The target is a DUF3846 domain-containing protein.

Target sequence: MIASPIEILIIRQDGSYQIEKVPSDIKRLSNLVGGHLQAKTTNSATLWFNSHGKREKLPTNYMATYLWWKLDPASESRDTISGPCVITGPANDVLEATDIYPDVLDLHAAMDLAHEEVRP

Starting antibody Fv, numbered sequentially along each chain: VH: QVELVQSGAEVKKPGESLKISCKGSGYRFTIFPIGWVRQAPGKGLEWMGIIYYLIGTIRYSPSFQGQVTISADKSISTAYLQWSSLKASDTAMYYCARLGEPPIAQAYEYWGQGTLVTVSS VL: DIALTQPASVSGSPGQSITISCTGTSSDIGGYDYVSWYQQHPGKAPKLMIYEVSERPSGVSNRFSGSKSGNTASLTISGLQAEDEADYYCSSYDDSNGTLVFGGGTKLTVL

All structures and outcomes are computed rather than measured, with each mutation judged by how a predicted interface scores.

## Variant 1

Heavy R28Y and R59T together leave the score about level with the start, which remains the running best. In CDR-H1, Tyr28 replaces a hydrogen bond to target His115 with packing, and also contacts and hydrogen-bonds to target Arg119. In CDR-H2, Thr59 gives up the salt bridge to target Glu76. Gains may offset losses, although a shift in pose complicates the comparison.

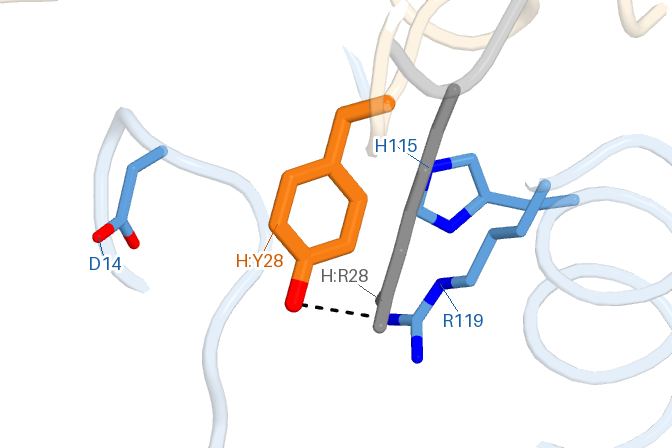
Heavy R28Y, with the old side chain gray, the new one orange, and target Asp14, His115 and Arg119 blue. In every panel, a dashed line is a polar contact in that particular model; the text follows the consensus of the predictions, so the two can differ.

## Variant 2

Heavy L54S is predicted to destabilize the complex. Leu54 of CDR-H2 lies against target Met63, Tyr66 and Ala114, whereas the serine variant cannot be placed reliably. A small polar side chain probably covers this hydrophobic patch poorly.

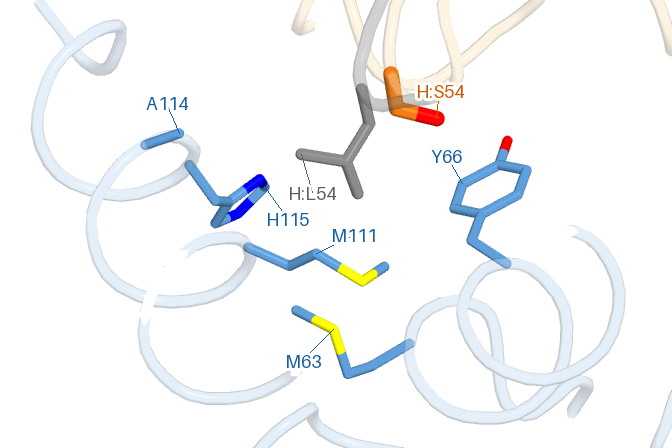
Heavy L54S among target Met63, Tyr66, Met111, Ala114 and His115.

## Variant 3

Heavy R59Y gives a poorer predicted binder. Arg59 pairs with target Glu76, and with tyrosine the pose becomes uncertain. Because threonine is tolerated in variant 1, albeit alongside another mutation, the bulky ring may matter as well as the lost charge.

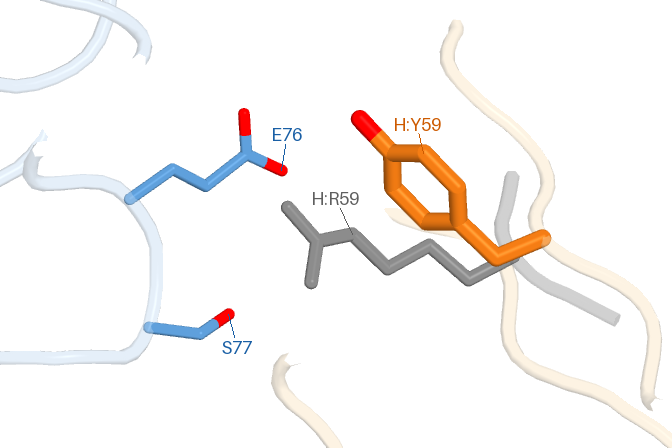
Heavy R59Y overlaid on the earlier pose, beside target Glu76 and Ser77.

## Variant 4

Heavy P103V with I104Q, both in CDR-H3, is superior by the score and becomes the running best. Val103 retains proline's contact with target Tyr62. Ile104 rests on target Ser77, Arg78 and Asp79, while Gln104 spans Arg78 to Thr80 and hydrogen-bonds to the latter. An amide plausibly suits this polar loop, but neither mutation is tested alone.

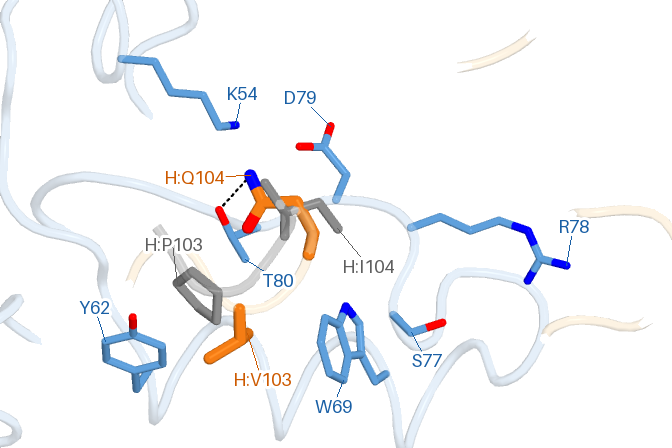
Heavy P103V and I104Q with target Tyr62, Trp69 and Ser77 through Thr80.

## Variant 5

Heavy Y27R with T30V, in CDR-H1, is inferior to the running best by the score. Neither residue at position 27 steadily engages the target. Thr30 contacts target Val118, but Val30 only grazes Ala114 and His115, and heavy Arg28 and Leu54 lose contact with target Pro120 and Met63, respectively. Either mutation could be unsettling the loop.

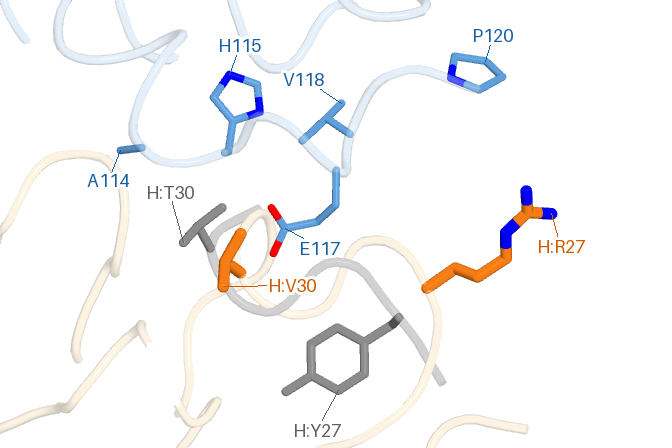
Heavy Y27R and T30V with target Ala114, His115, Val118 and Pro120.

## Variant 6

Combining heavy F29V and I55E is predicted to destabilize the complex greatly. Phe29 of CDR-H1 only brushes target Val118, while Ile55 of CDR-H2 sits against target Tyr66, Lys70 and Glu76. The variant has no dependable pose. Glutamate may sacrifice packing and repel Glu76, and valine may weaken the internal support of CDR-H1.

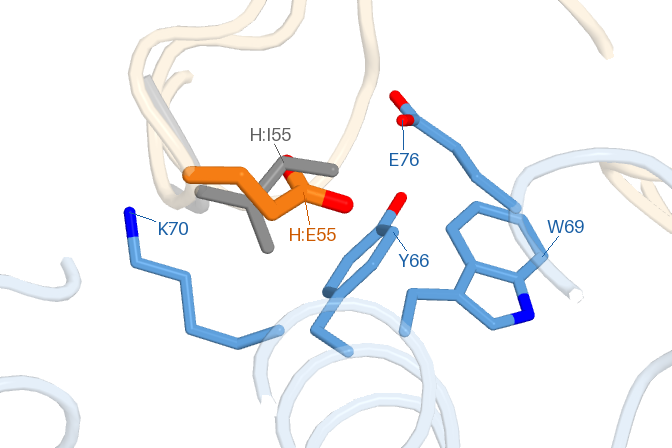
Heavy I55E with target Tyr66, Trp69, Lys70 and Glu76.

## Variant 7

Heavy F32M is essentially neutral by the score and is not kept. At this CDR-H1 position, methionine meets target Tyr62 as phenylalanine does, suggesting that a ring is unnecessary. The hydrogen bond from heavy Glu101 to Tyr62 disappears at no evident cost.

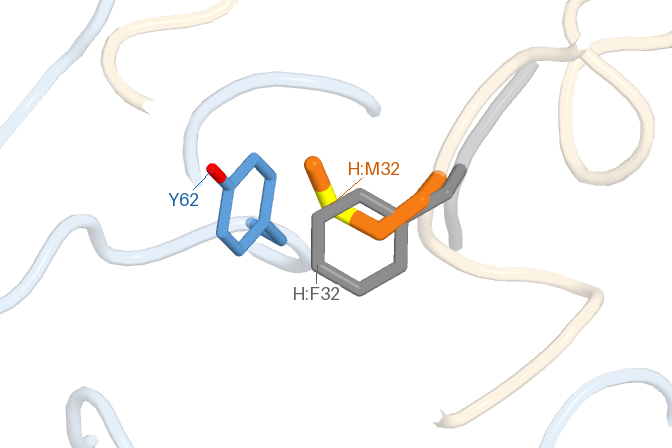
Heavy F32M beside target Tyr62.

## Variant 8

Heavy Y52S plus E101Y yields a much poorer predicted binder. In the running best, Tyr52 of CDR-H2 leans on target Trp69, and Glu101 of CDR-H3 hydrogen-bonds to target Tyr62. Removing one ring may leave a gap and adding another may cause crowding, but the variant's placement is too uncertain to tell.

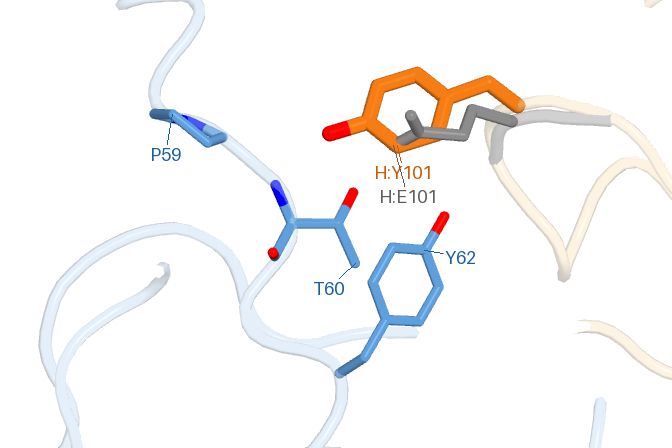
Heavy E101Y overlaid on the earlier pose, near target Pro59, Thr60 and Tyr62.

## Variant 9

Heavy T57S, in CDR-H2, is predicted to stabilize the complex and is carried forward. Serine preserves the hydrogen bond to target Glu76 while shedding threonine's packing against it. The hydroxyl appears to be the useful part, and it may approach the carboxylate more freely without the methyl group.

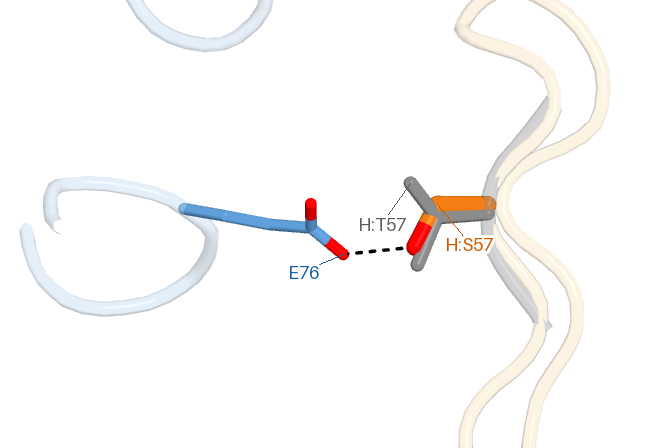
Heavy T57S beside target Glu76.

## Variant 10

Light Y93W, in CDR-L3, scores on a par with the running best and is not adopted. Tyrosine's hydrogen bond to target Arg78 gives way to tryptophan packing against Ser77 and Arg78, apparently an even exchange. Heavy Arg59 also ends up near the like-charged Arg78, which may cancel any gain.

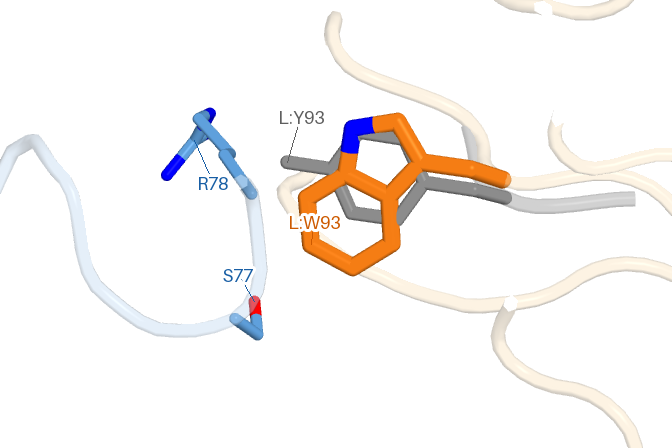
Light Y93W with target Ser77 and Arg78.

## Variant 11

Heavy E101N makes little difference to predicted stability, so the running best stands. The hydrogen bond to target Tyr62 is lost, and Asn101 scarcely reaches target Thr60. Neighboring heavy Pro102 gains contacts with target Tyr62 and Tyr66, perhaps compensating for this and other losses.

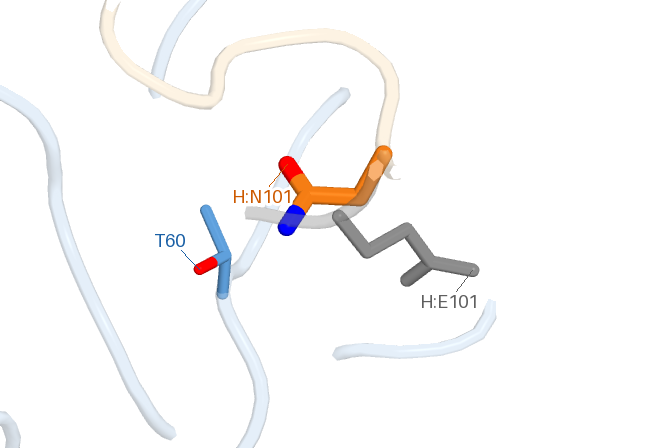
Heavy E101N near target Thr60.

## Variant 12

Heavy Y27K together with light G98I is inferior by the score. Heavy position 27 still has no stable target contact, while Ile98 in CDR-L3 adds packing against target Arg78 that glycine lacks. Elsewhere, heavy framework Lys74 loses its salt bridge to target Glu117 and its contact with Val118. The cost may be indirect and cannot be assigned to either mutation.

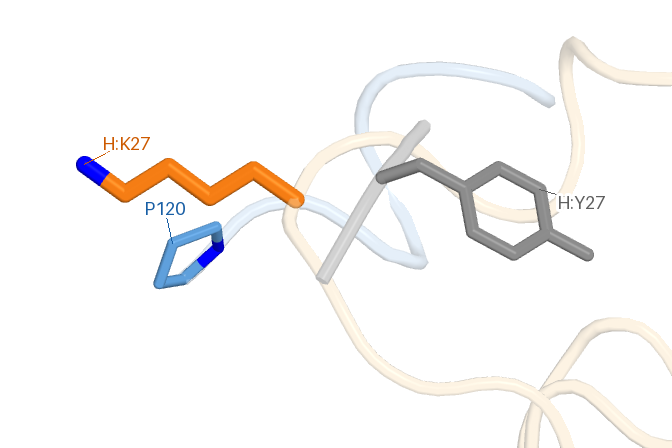
Heavy Y27K with target Pro120.

## Variant 13

With heavy S57I and R59K, the Fv is a far poorer predicted binder. Ser57 and Arg59 both engage target Glu76, by a hydrogen bond and a salt bridge, and no trustworthy pose emerges once they are replaced. Isoleucine lacks the hydroxyl, and lysine keeps the charge without arginine's flat hydrogen-bonding group, so both could loosen the hold on Glu76.

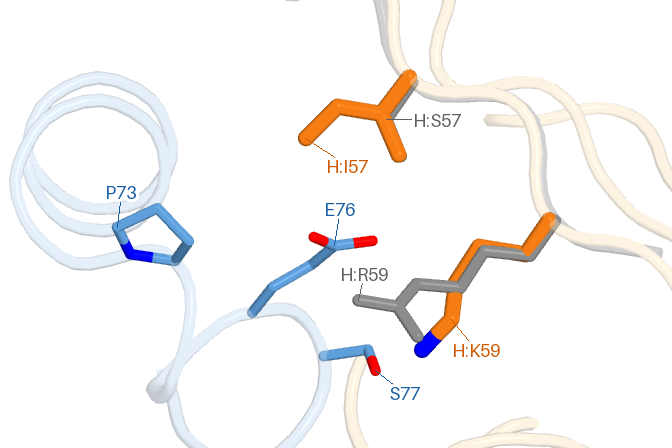
Heavy S57I and R59K with target Pro73, Glu76 and Ser77.

## Variant 14

Light Y93D is predicted to destabilize the complex. Tyr93 hydrogen-bonds to target Arg78, whereas aspartate makes only marginal contact despite its complementary charge. Given that tryptophan is tolerated, reach and aromatic surface seem to count for more here than charge.

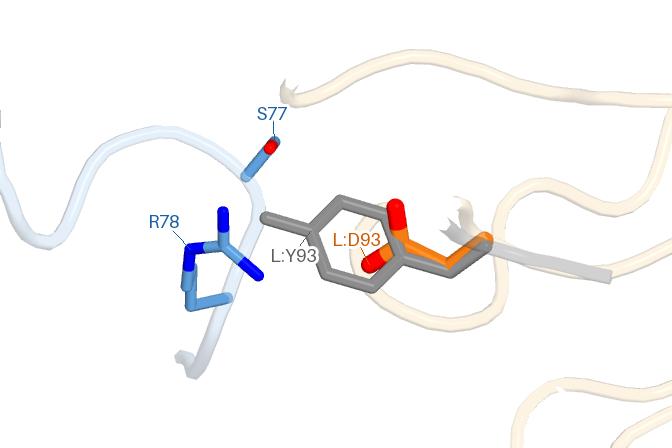
Light Y93D with target Ser77 and Arg78.

## Variant 15

Heavy R59W paired with light D95L is markedly inferior by the score. Trp59 contacts and hydrogen-bonds to target Glu76 but cannot form arginine's salt bridge. In CDR-L3, Leu95 hardly meets target Arg78, with which aspartate forms an ion pair. Losing both bridges, along with hydrogen bonds to that target loop's backbone, probably explains the decline.

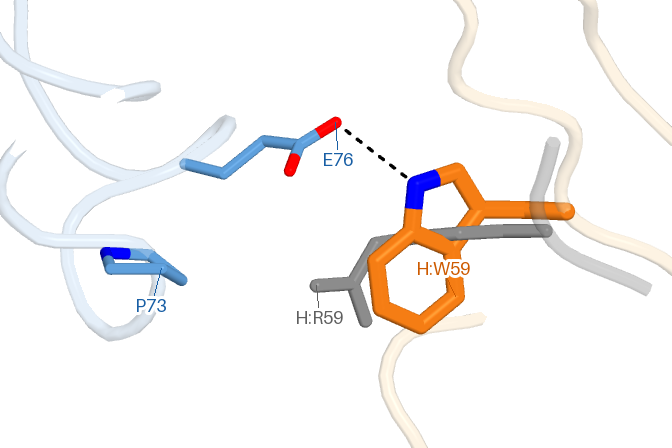
Heavy R59W beside target Pro73 and Glu76.

## Variant 16

Heavy L99A together with light G98I is predicted to stabilize the complex substantially, giving a new running best. Neither leucine nor alanine at this CDR-H3 position holds a target contact, while light Ile98, unlike glycine, lies against target Ser77 and Arg78.

Contacts also change elsewhere. Heavy Arg28 gains a hydrogen bond to target Tyr62 and heavy Tyr52 engages target Tyr66 and Ser77, while heavy Phe32 leaves Tyr62 and some contacts with target His115 lapse. Since G98I also occurs in the inferior variant 12, it does not guarantee a gain. The smaller Ala99 may let the loops settle differently, alone or in concert with Ile98.

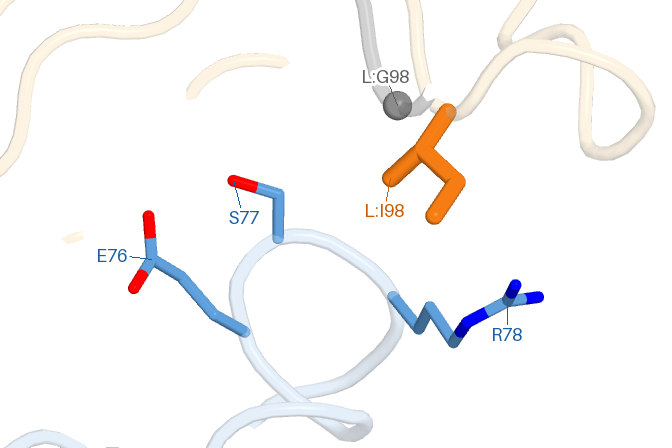
Light G98I with target Glu76, Ser77 and Arg78.

## Variant 17

Heavy R28I and light I98K produce a poorer predicted binder. Ile28 forfeits arginine's hydrogen bonds to target Tyr62 and His115. Lys98 trades packing against target Ser77 and Arg78 for a hydrogen bond to the Ala74 backbone, and brings a positive charge close to Arg78. Either change could account for the result.

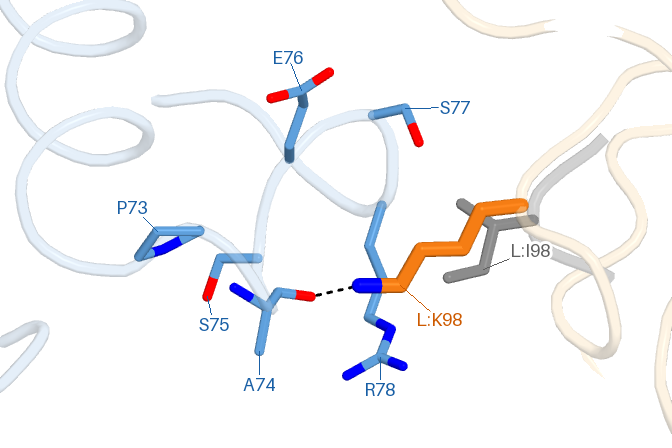
Light I98K beside target Pro73 through Arg78.

## What the predictions favor

The best design overall is variant 16, which carries heavy T57S, L99A, P103V and I104Q and light G98I. It is far superior to the start by the score, and its interface is predicted with confidence.

Final sequence: VH: QVELVQSGAEVKKPGESLKISCKGSGYRFTIFPIGWVRQAPGKGLEWMGIIYYLIGSIRYSPSFQGQVTISADKSISTAYLQWSSLKASDTAMYYCARAGEPVQAQAYEYWGQGTLVTVSS VL: DIALTQPASVSGSPGQSITISCTGTSSDIGGYDYVSWYQQHPGKAPKLMIYEVSERPSGVSNRFSGSKSGNTASLTISGLQAEDEADYYCSSYDDSNITLVFGGGTKLTVL

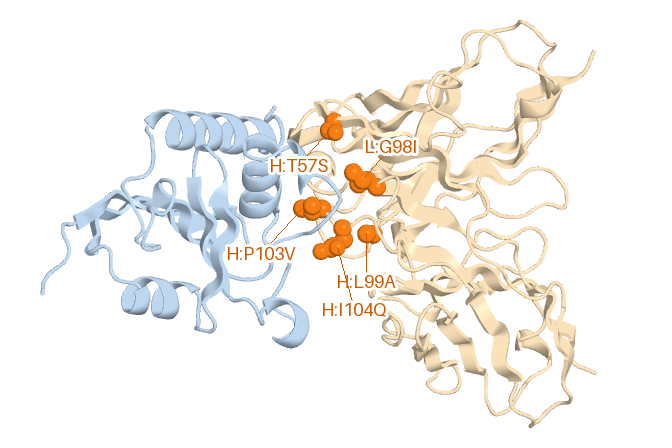
The final complex, with the target pale blue, the binder pale orange and the mutated side chains as orange spheres.

On the target's helical face around Tyr62, Tyr66, Trp69 and Ala114, the predictions favor hydrophobic and aromatic cover, supplied by heavy Ile31, Tyr52, Leu54, Ile55, Pro102 and Val103. Polar partners border this patch: heavy Arg28 and Thr30 hydrogen-bond to target His115, heavy Gln104 to target Thr60 and Thr80, and light Tyr34 to target Lys54, while light Glu55 pairs with target Lys57.

At the target's loop from Glu76 to Arg78, they favor complementary charges with close packing. Glu76 is best met by a small hydroxyl at heavy 57 and arginine at heavy 59. Arg78 is best met by an aromatic residue at light 93 and aspartate at light 95, with isoleucine at light 98 favored in combination with alanine at heavy 99.

Methionine at heavy 32 and asparagine at heavy 101 are tolerated. Single mutations argue against a small polar residue at heavy 54, tyrosine at heavy 59 and a short acid at light 93. Paired mutations suggest, less firmly, avoiding a positive charge at heavy 27 or light 98, an acid at heavy 55, and the loss of both salt bridges to the target loop.